User: The target is an Rrf2 family transcriptional regulator from unclassified Candidatus Omnitrophota.

Target: MRISARCDYACKALLELTLYWPNKKPVQLHTISDHQGIPTKYLVHILIQLKRMGLIESIRGKQGGYNLTKHPNEITLGEVIRDTGGPLLPLAKTVAKSKSAFASIWEEVEGAMAKVLDKVTFEDIVNKVRDKERALIYQI

Starting binder: NSLSSSDKIEKFLKESYKIIMKKFKKLLKKYKGNEELYKQLKEARENFKDLYEYVMKLMNGAQ

Backbone model:
Amino acid sequence: MRISARCDYACKALLELTLYWPNKKPVQLHTISDHQGIPTKYLVHILIQLKRMGLIESIRGKQGGYNLTKHPNEITLGEVIRDTGGPLLPLAKTVAKSKSAFASIWEEVEGAMAKVLDKVTFEDIVNKVRDKERALIYQI
Amino acid sequence: NSLSSSDKIEKFLKESYKIIMKKFKKLLKKYKGNEELYKQLKEARENFKDLYEYVMKLMNGAQ
């Protein structure tokens, strides 16, 4: 599997929070865990990382949980993947250090990928998910 | 006949995939004689393909 579990769970947690946007009540940890199939202990670490990235906030108390800190159209898929999974195009460190022409090729391809992924927001993803769900409801 | 915003992002992703895959094809041809770079470019192409498939899977709401 080329996408790490950390990256996958981070994207799924953000997708879940985006589904509730703009919610007035925080989304509870167990809701995210149950709906996205993320082990609770692992999800705690994911949410800590997402909070460090400034993408979510935690609310204390019995009515507590998690909210996005900003509109999902401001959260790009590219930034999440980079911060949870490393560079968009992993490069062998020995090759990157040894050749400037090779580094230039890598920068060109990685830049093209980043340009694409940095235009895809979590709002875009949820809109597509909802459109697909509506299409399925109207079948038969 | 305008595309919905969700259809526009899907079209953008598909067109971008084609463009980047063409870049990989050109690079693989150009560097066929460099065994280490060729191997790294092939691995990068496969990683990109898996990433694209992951993004499309997210947009389908798969769990």
């Amino acid at each position: 599997m080329r996408i790490s579990a950390r990256c996958d769970y981070a994207c799924k947690a953000l997708l879940e929070l985006t589904l509730y946007w703009p919610n007035k009540k925080p989304v509870q940890l167990h809701t995210i865990s149950d709906h996205q199939g993320i082990p609770t202990k692992y999800l705690v670490h994911i949410l800590i990382q997402l909070k460090r990235m400034g993408l979510i906030e935690s609310i204390r108390g019995k009515q507590g949980g998690y909210n996005l800190t900003k509109h999902p159209n401001e959260i790009t898929l590219g930034e999440v993947i980079r911060d949870t999974g490393g560079p968009l195009l992993p490069l062998a460190k020995t090759v990157a250090k040894s050749k400037s022409a090779f580094a230039s090729i890598w920068e060109e391809v990685e830049g093209a990928m980043a340009k694409v992924l940095d235009k895809v927001t979590f709002e875009d993803i949820v809109n597509k998910v909802r459109d697909k769900e509506r299409a399925l409801i109207y079948q038969i | 006949n305008s595309l919905s915003s969700s259809d526009k992002i899907e079209k953008f992703l598909k067109e971008s995939y084609k463009i980047i895959m063409k870049k990989f094809k050109k690079l693989l041809k150009k560097y066929k004689g460099n065994e280490e770079l060729y191997k790294q470019l092939k691995e990068a192409r496969e990683n990109f393909k898996d990433l694209y498939e992951y993004v499309m899977k997210l947009m389908n709401g798969a769990q």

All structures and changes in binding here are computed predictions, unconfirmed by measurement.

What does the binder edit L58->H do?

Advisor: L58, on helix 2, rests against target I125. The predicted loss against the starting design, our reference, is large. Histidine meets target K12 and L15 instead, which suggests that a polar ring cannot replace leucine's hydrophobic fit with I125.

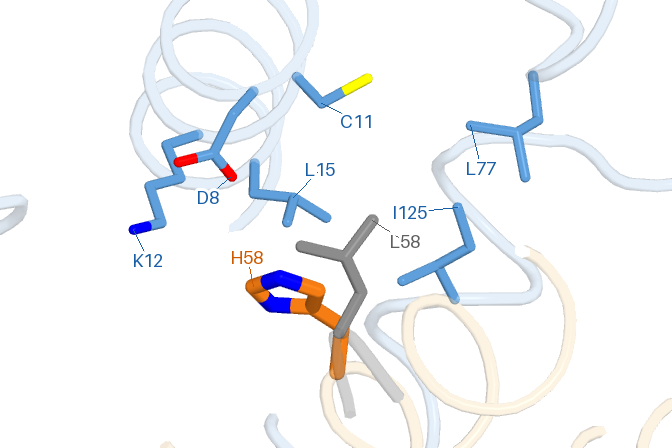
L58->H near target K12, L15 and I125, with the old side chain gray, the new one orange and target residues blue. Throughout, dashed lines are the polar contacts of just the one model drawn; some don't hold up in repeat predictions, and the text doesn't count them.

User: What about N47->Q?

Advisor: N47, on helix 2, hydrogen-bonds to target R2. Predicted binding is essentially unchanged. The longer amide leaves R2 for target L89, perhaps an even trade.

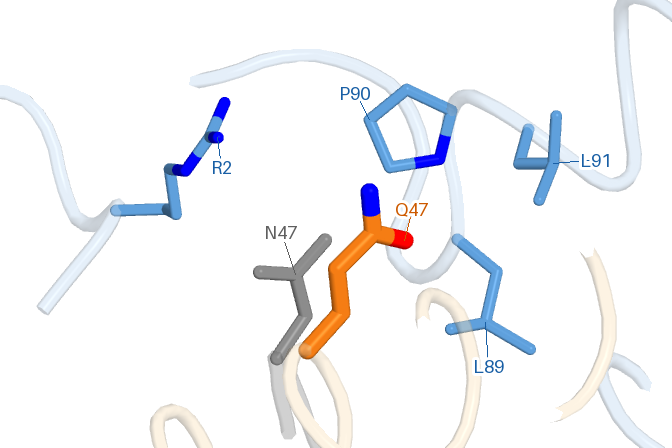
N47->Q beside target R2 and L89.

User: And S6->H/N47->D/N60->Q?

Advisor: S6, on helix 1, touches target N127 and K128 and hydrogen-bonds to D131, while binder N47 and N60 bond to target R2 and K132. The calculation disfavors this mutant. All of those hydrogen bonds disappear, although D47 finds the backbone of target M1. Their loss may explain the result, but no single edit can be blamed.

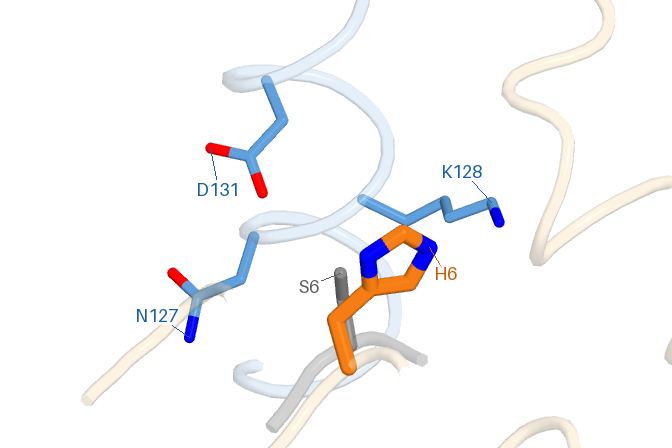
S6->H with target N127, K128 and D131.

User: How does I9->R fare?

Advisor: I9, on helix 1, lies against target V120 and D124. The modelled interaction gets weaker. Arginine keeps both contacts, adding a salt bridge to D124 and a hydrogen bond to the target's K119 backbone. However, binder E10 and N60 lose packing against target K128 and K132, and the new bonds may not repay the cost of partly burying a charge.

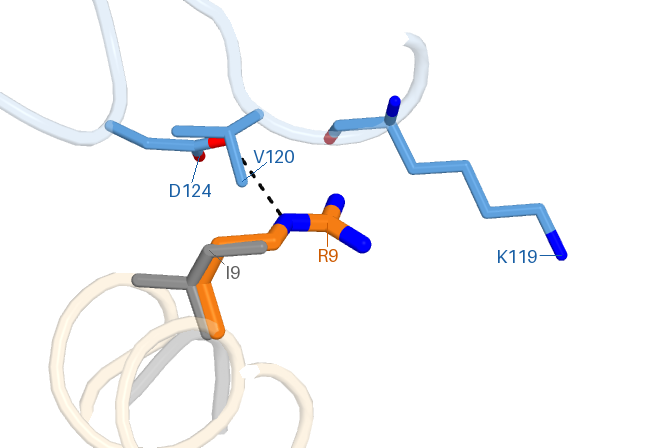
I9->R near target K119, V120 and D124.

User: What happens with V55->R?

Advisor: V55, on helix 2, contacts target L77. This edit is expected to hurt badly. The arginine cannot be placed reliably, so its contacts are unknown; a long, charged side chain probably suits this hydrophobic spot poorly.

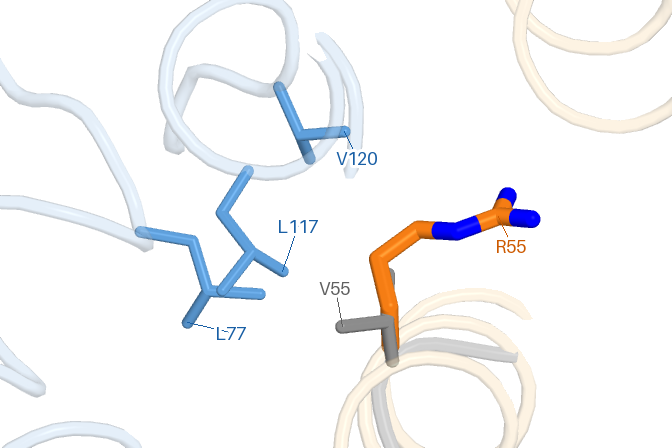
V55->R with target L77, L117 and V120.

User: And F48->W?

Advisor: F48, on helix 2, sits against target M113. The result is a predicted gain, and this mutant becomes the reference. Tryptophan keeps M113 and also reaches target V116, so its larger ring likely covers more hydrophobic surface.

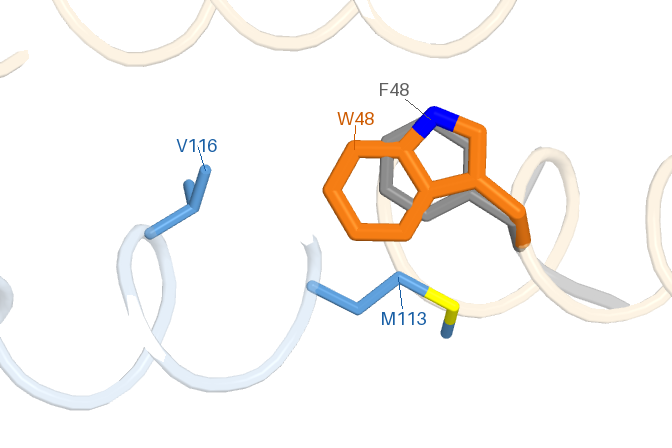
F48->W beside target M113 and V116.

User: What does N47->Y do?

Advisor: In the new reference, N47 hydrogen-bonds to the backbone of target L88. The calculation is indifferent, so the edit is not kept. Tyrosine retains that bond and lies against target L88, L89 and M113; the contacts do not explain why this brings no benefit.

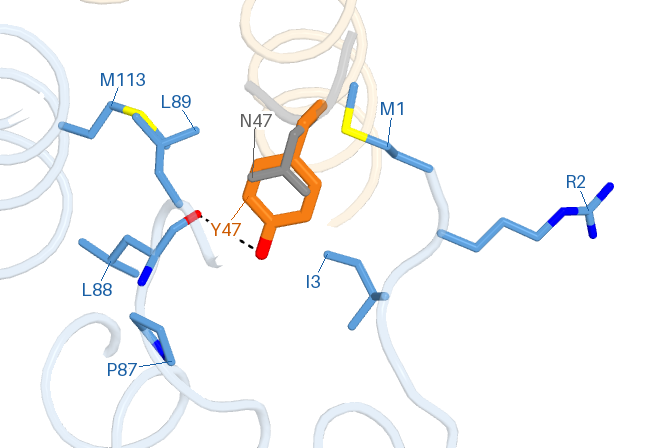
N47->Y among target L88, L89 and M113.

User: How about I9->M?

Advisor: I9 still touches target V120 and D124. The modelled interaction holds steady. Methionine meets the same residues, apparently an equivalent nonpolar fit.

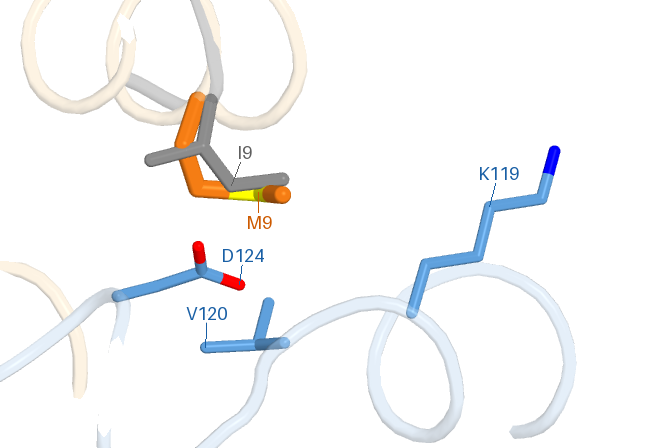
I9->M beside target V120 and D124.

User: And Q40->P?

Advisor: Q40, on helix 2, leans on target W106. No real change in binding is predicted. Proline keeps that contact and seems tolerated, although it often disrupts helices.

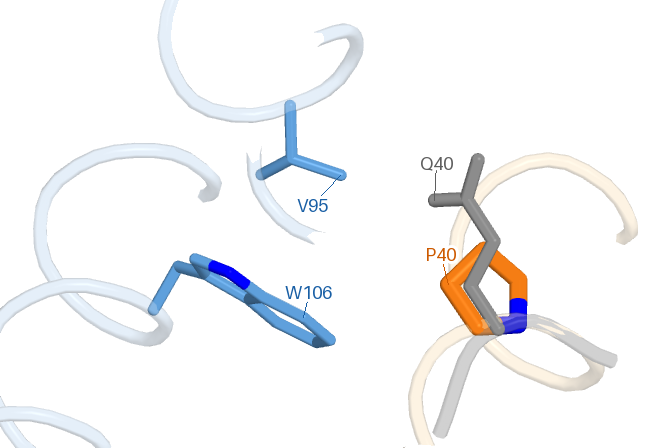
Q40->P near target V95 and W106.

User: What comes of D7->S/L27->I/L58->Y?

Advisor: On helix 1, D7 forms a salt bridge with target K128 and L27 touches target I105; binder L58 meets target I125. The modelled interaction gets much weaker. S7 loses the bridge, I27 keeps its contact, and Y58 leaves I125 for target K12 and L15, hydrogen-bonding to D8. The resemblance to L58->H makes position 58 a suspect, though the lost bridge could matter too.

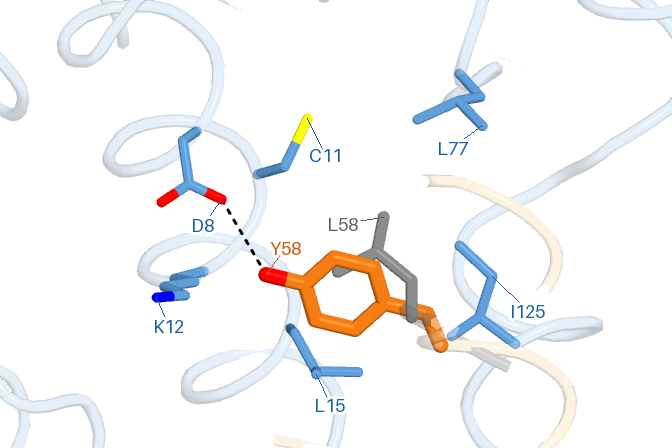
L58->Y with target D8, K12, L15 and I125.

User: And F24->Y/A44->H/L58->N?

Advisor: F24 on helix 1 and A44 and L58 on helix 2 touch target V109, W106 and I125, respectively. Together the edits give a predicted loss. Y24 adds target M113, and H44 spreads onto target L89, L91, V109 and M113. But N58 only grazes target V129, and binder W48 loses target V116. The lost hydrophobic contacts may outweigh the additions, though the edits' effects cannot be separated.

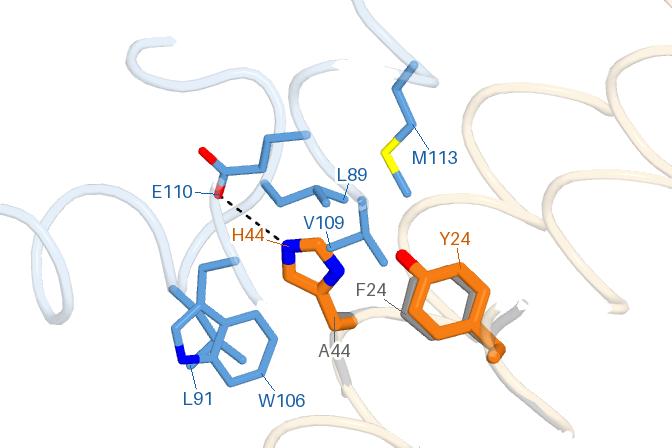
A44->H and F24->Y near target W106, V109 and M113.

User: What about L13->F?

Advisor: L13, on helix 1, contacts target V120. Expected binding stays about level. Phenylalanine shifts to target V116, plausibly exchanging one hydrophobic contact for a similar one.

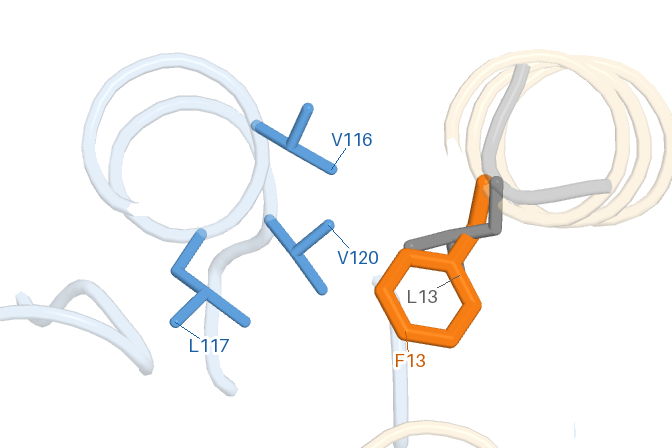
L13->F beside target V116 and V120.

User: How does S6->M fare?

Advisor: S6 sits by target N127 and K128 and hydrogen-bonds to D131. The edit is expected to hurt. Methionine touches all of them but cannot make that bond, and binder E10 loses packing against K128. The H6 mutant shares both losses, suggesting that a small hydroxyl suits this polar patch.

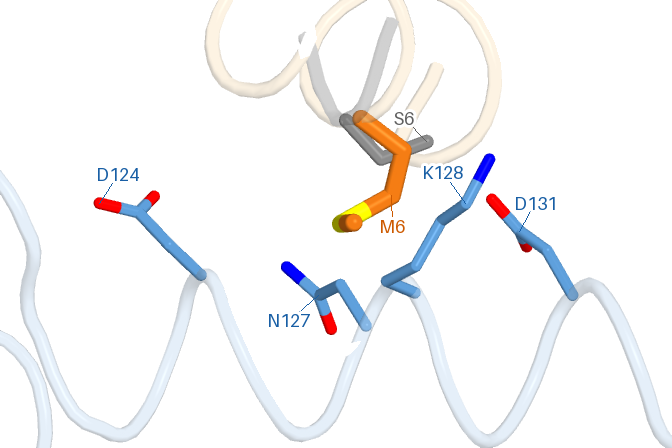
S6->M among target N127, K128 and D131.

User: And L51->Y?

Advisor: In the reference, L51 on helix 2 touches target I3 and I81. The modelled interaction gets stronger, and the edit joins W48 in the reference. Tyrosine keeps both contacts, reaches target R2, L88, M113 and L117, and hydrogen-bonds to the L88 backbone. Binder D50 also gains a bond to the target's R2 backbone. The ring probably fills hydrophobic space while its hydroxyl finds a polar partner.

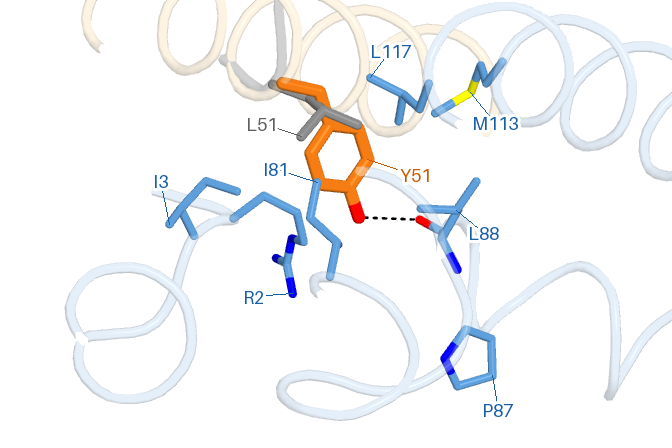
L51->Y with target I3, I81, L88, M113 and L117.

User: What does L37->F/N47->Y/Y54->L do?

Advisor: All lie on helix 2. L37 touches target F102 and W106, N47 now touches target R2, and Y54 meets target I3, D8 and C11, hydrogen-bonding to D8. The calculation favors this mutant, which becomes the reference.

F37 adds target I105, Y47 adds target L89 and P90, and L54 settles against target I3 and I81. The bonds from position 54 to D8 go, but binder K57 forms a salt bridge with it, and binder L58 picks up target C11. Better hydrophobic packing is a plausible cause. No edit earns individual credit, and N47->Y alone is neutral in an earlier reference.

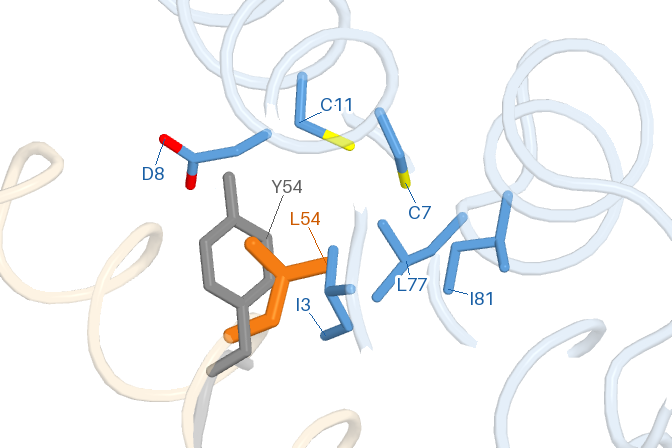
Y54->L near target I3, D8, C11 and I81.

User: And L13->F/K23->R/Q40->P?

Advisor: L13 touches target V120, K23 on helix 1 forms a salt bridge with target E108, and Q40 contacts target L91 and W106. Predicted binding hardly moves, so the reference stands. F13 shifts to target V116, R23 preserves the bridge, and P40 keeps only W106. Binder F37 and L41 lose W106 while L41 gains target F102, so the packing may simply be redistributed.

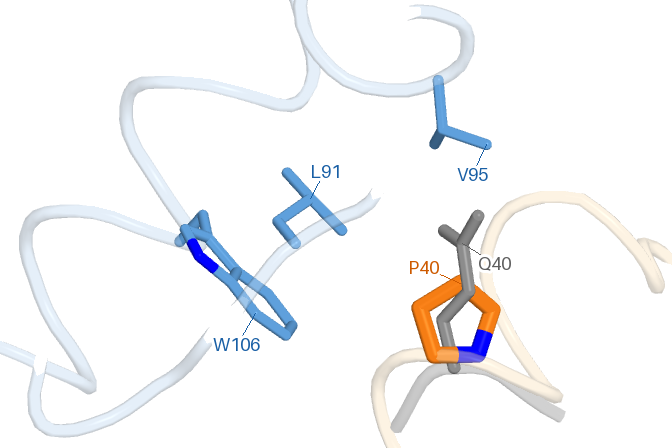
Q40->P with target L91, V95 and W106.

User: Which design comes out best, and what does this target want?

Advisor: The best carries L37->F/N47->Y/F48->W/L51->Y/Y54->L, with a large predicted gain over the start and a confidently modelled interface.

Final binder: NSLSSSDKIEKFLKESYKIIMKKFKKLLKKYKGNEEFYKQLKEAREYWKDYYELVMKLMNGAQ

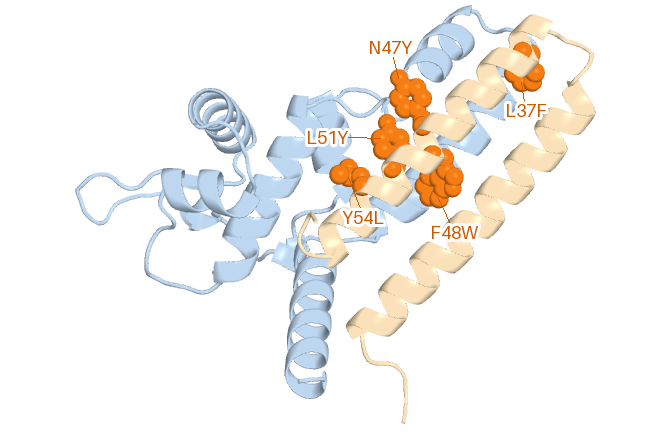
The final complex, with the target pale blue, the binder pale orange and side chains that differ from the start as orange spheres.

The predictions favor large aromatics in the middle of binder helix 2: tryptophan at 48 against target M113 and V116, and tyrosine at 51 reaching the target's L88 backbone. Binder F37, Y47 and L54 are favored as a set. Further along, aliphatic side chains are preferred, with V55 against target L77 and L58 against target I125.

On helix 1, the calculation favors nonpolar residues at 9 and 13, accepting methionine and phenylalanine there, respectively, and serine at 6 for its bond to target D131. The best design also keeps salt bridges from binder D7 and E10 to target K128, and from binder K23 to target E108.

The predictions argue against arginine at binder 9 or 55, polar side chains or polar rings at 58, and bulk at 6. Extra contacts alone are not reliably expected to help, especially when they displace an existing hydrophobic fit.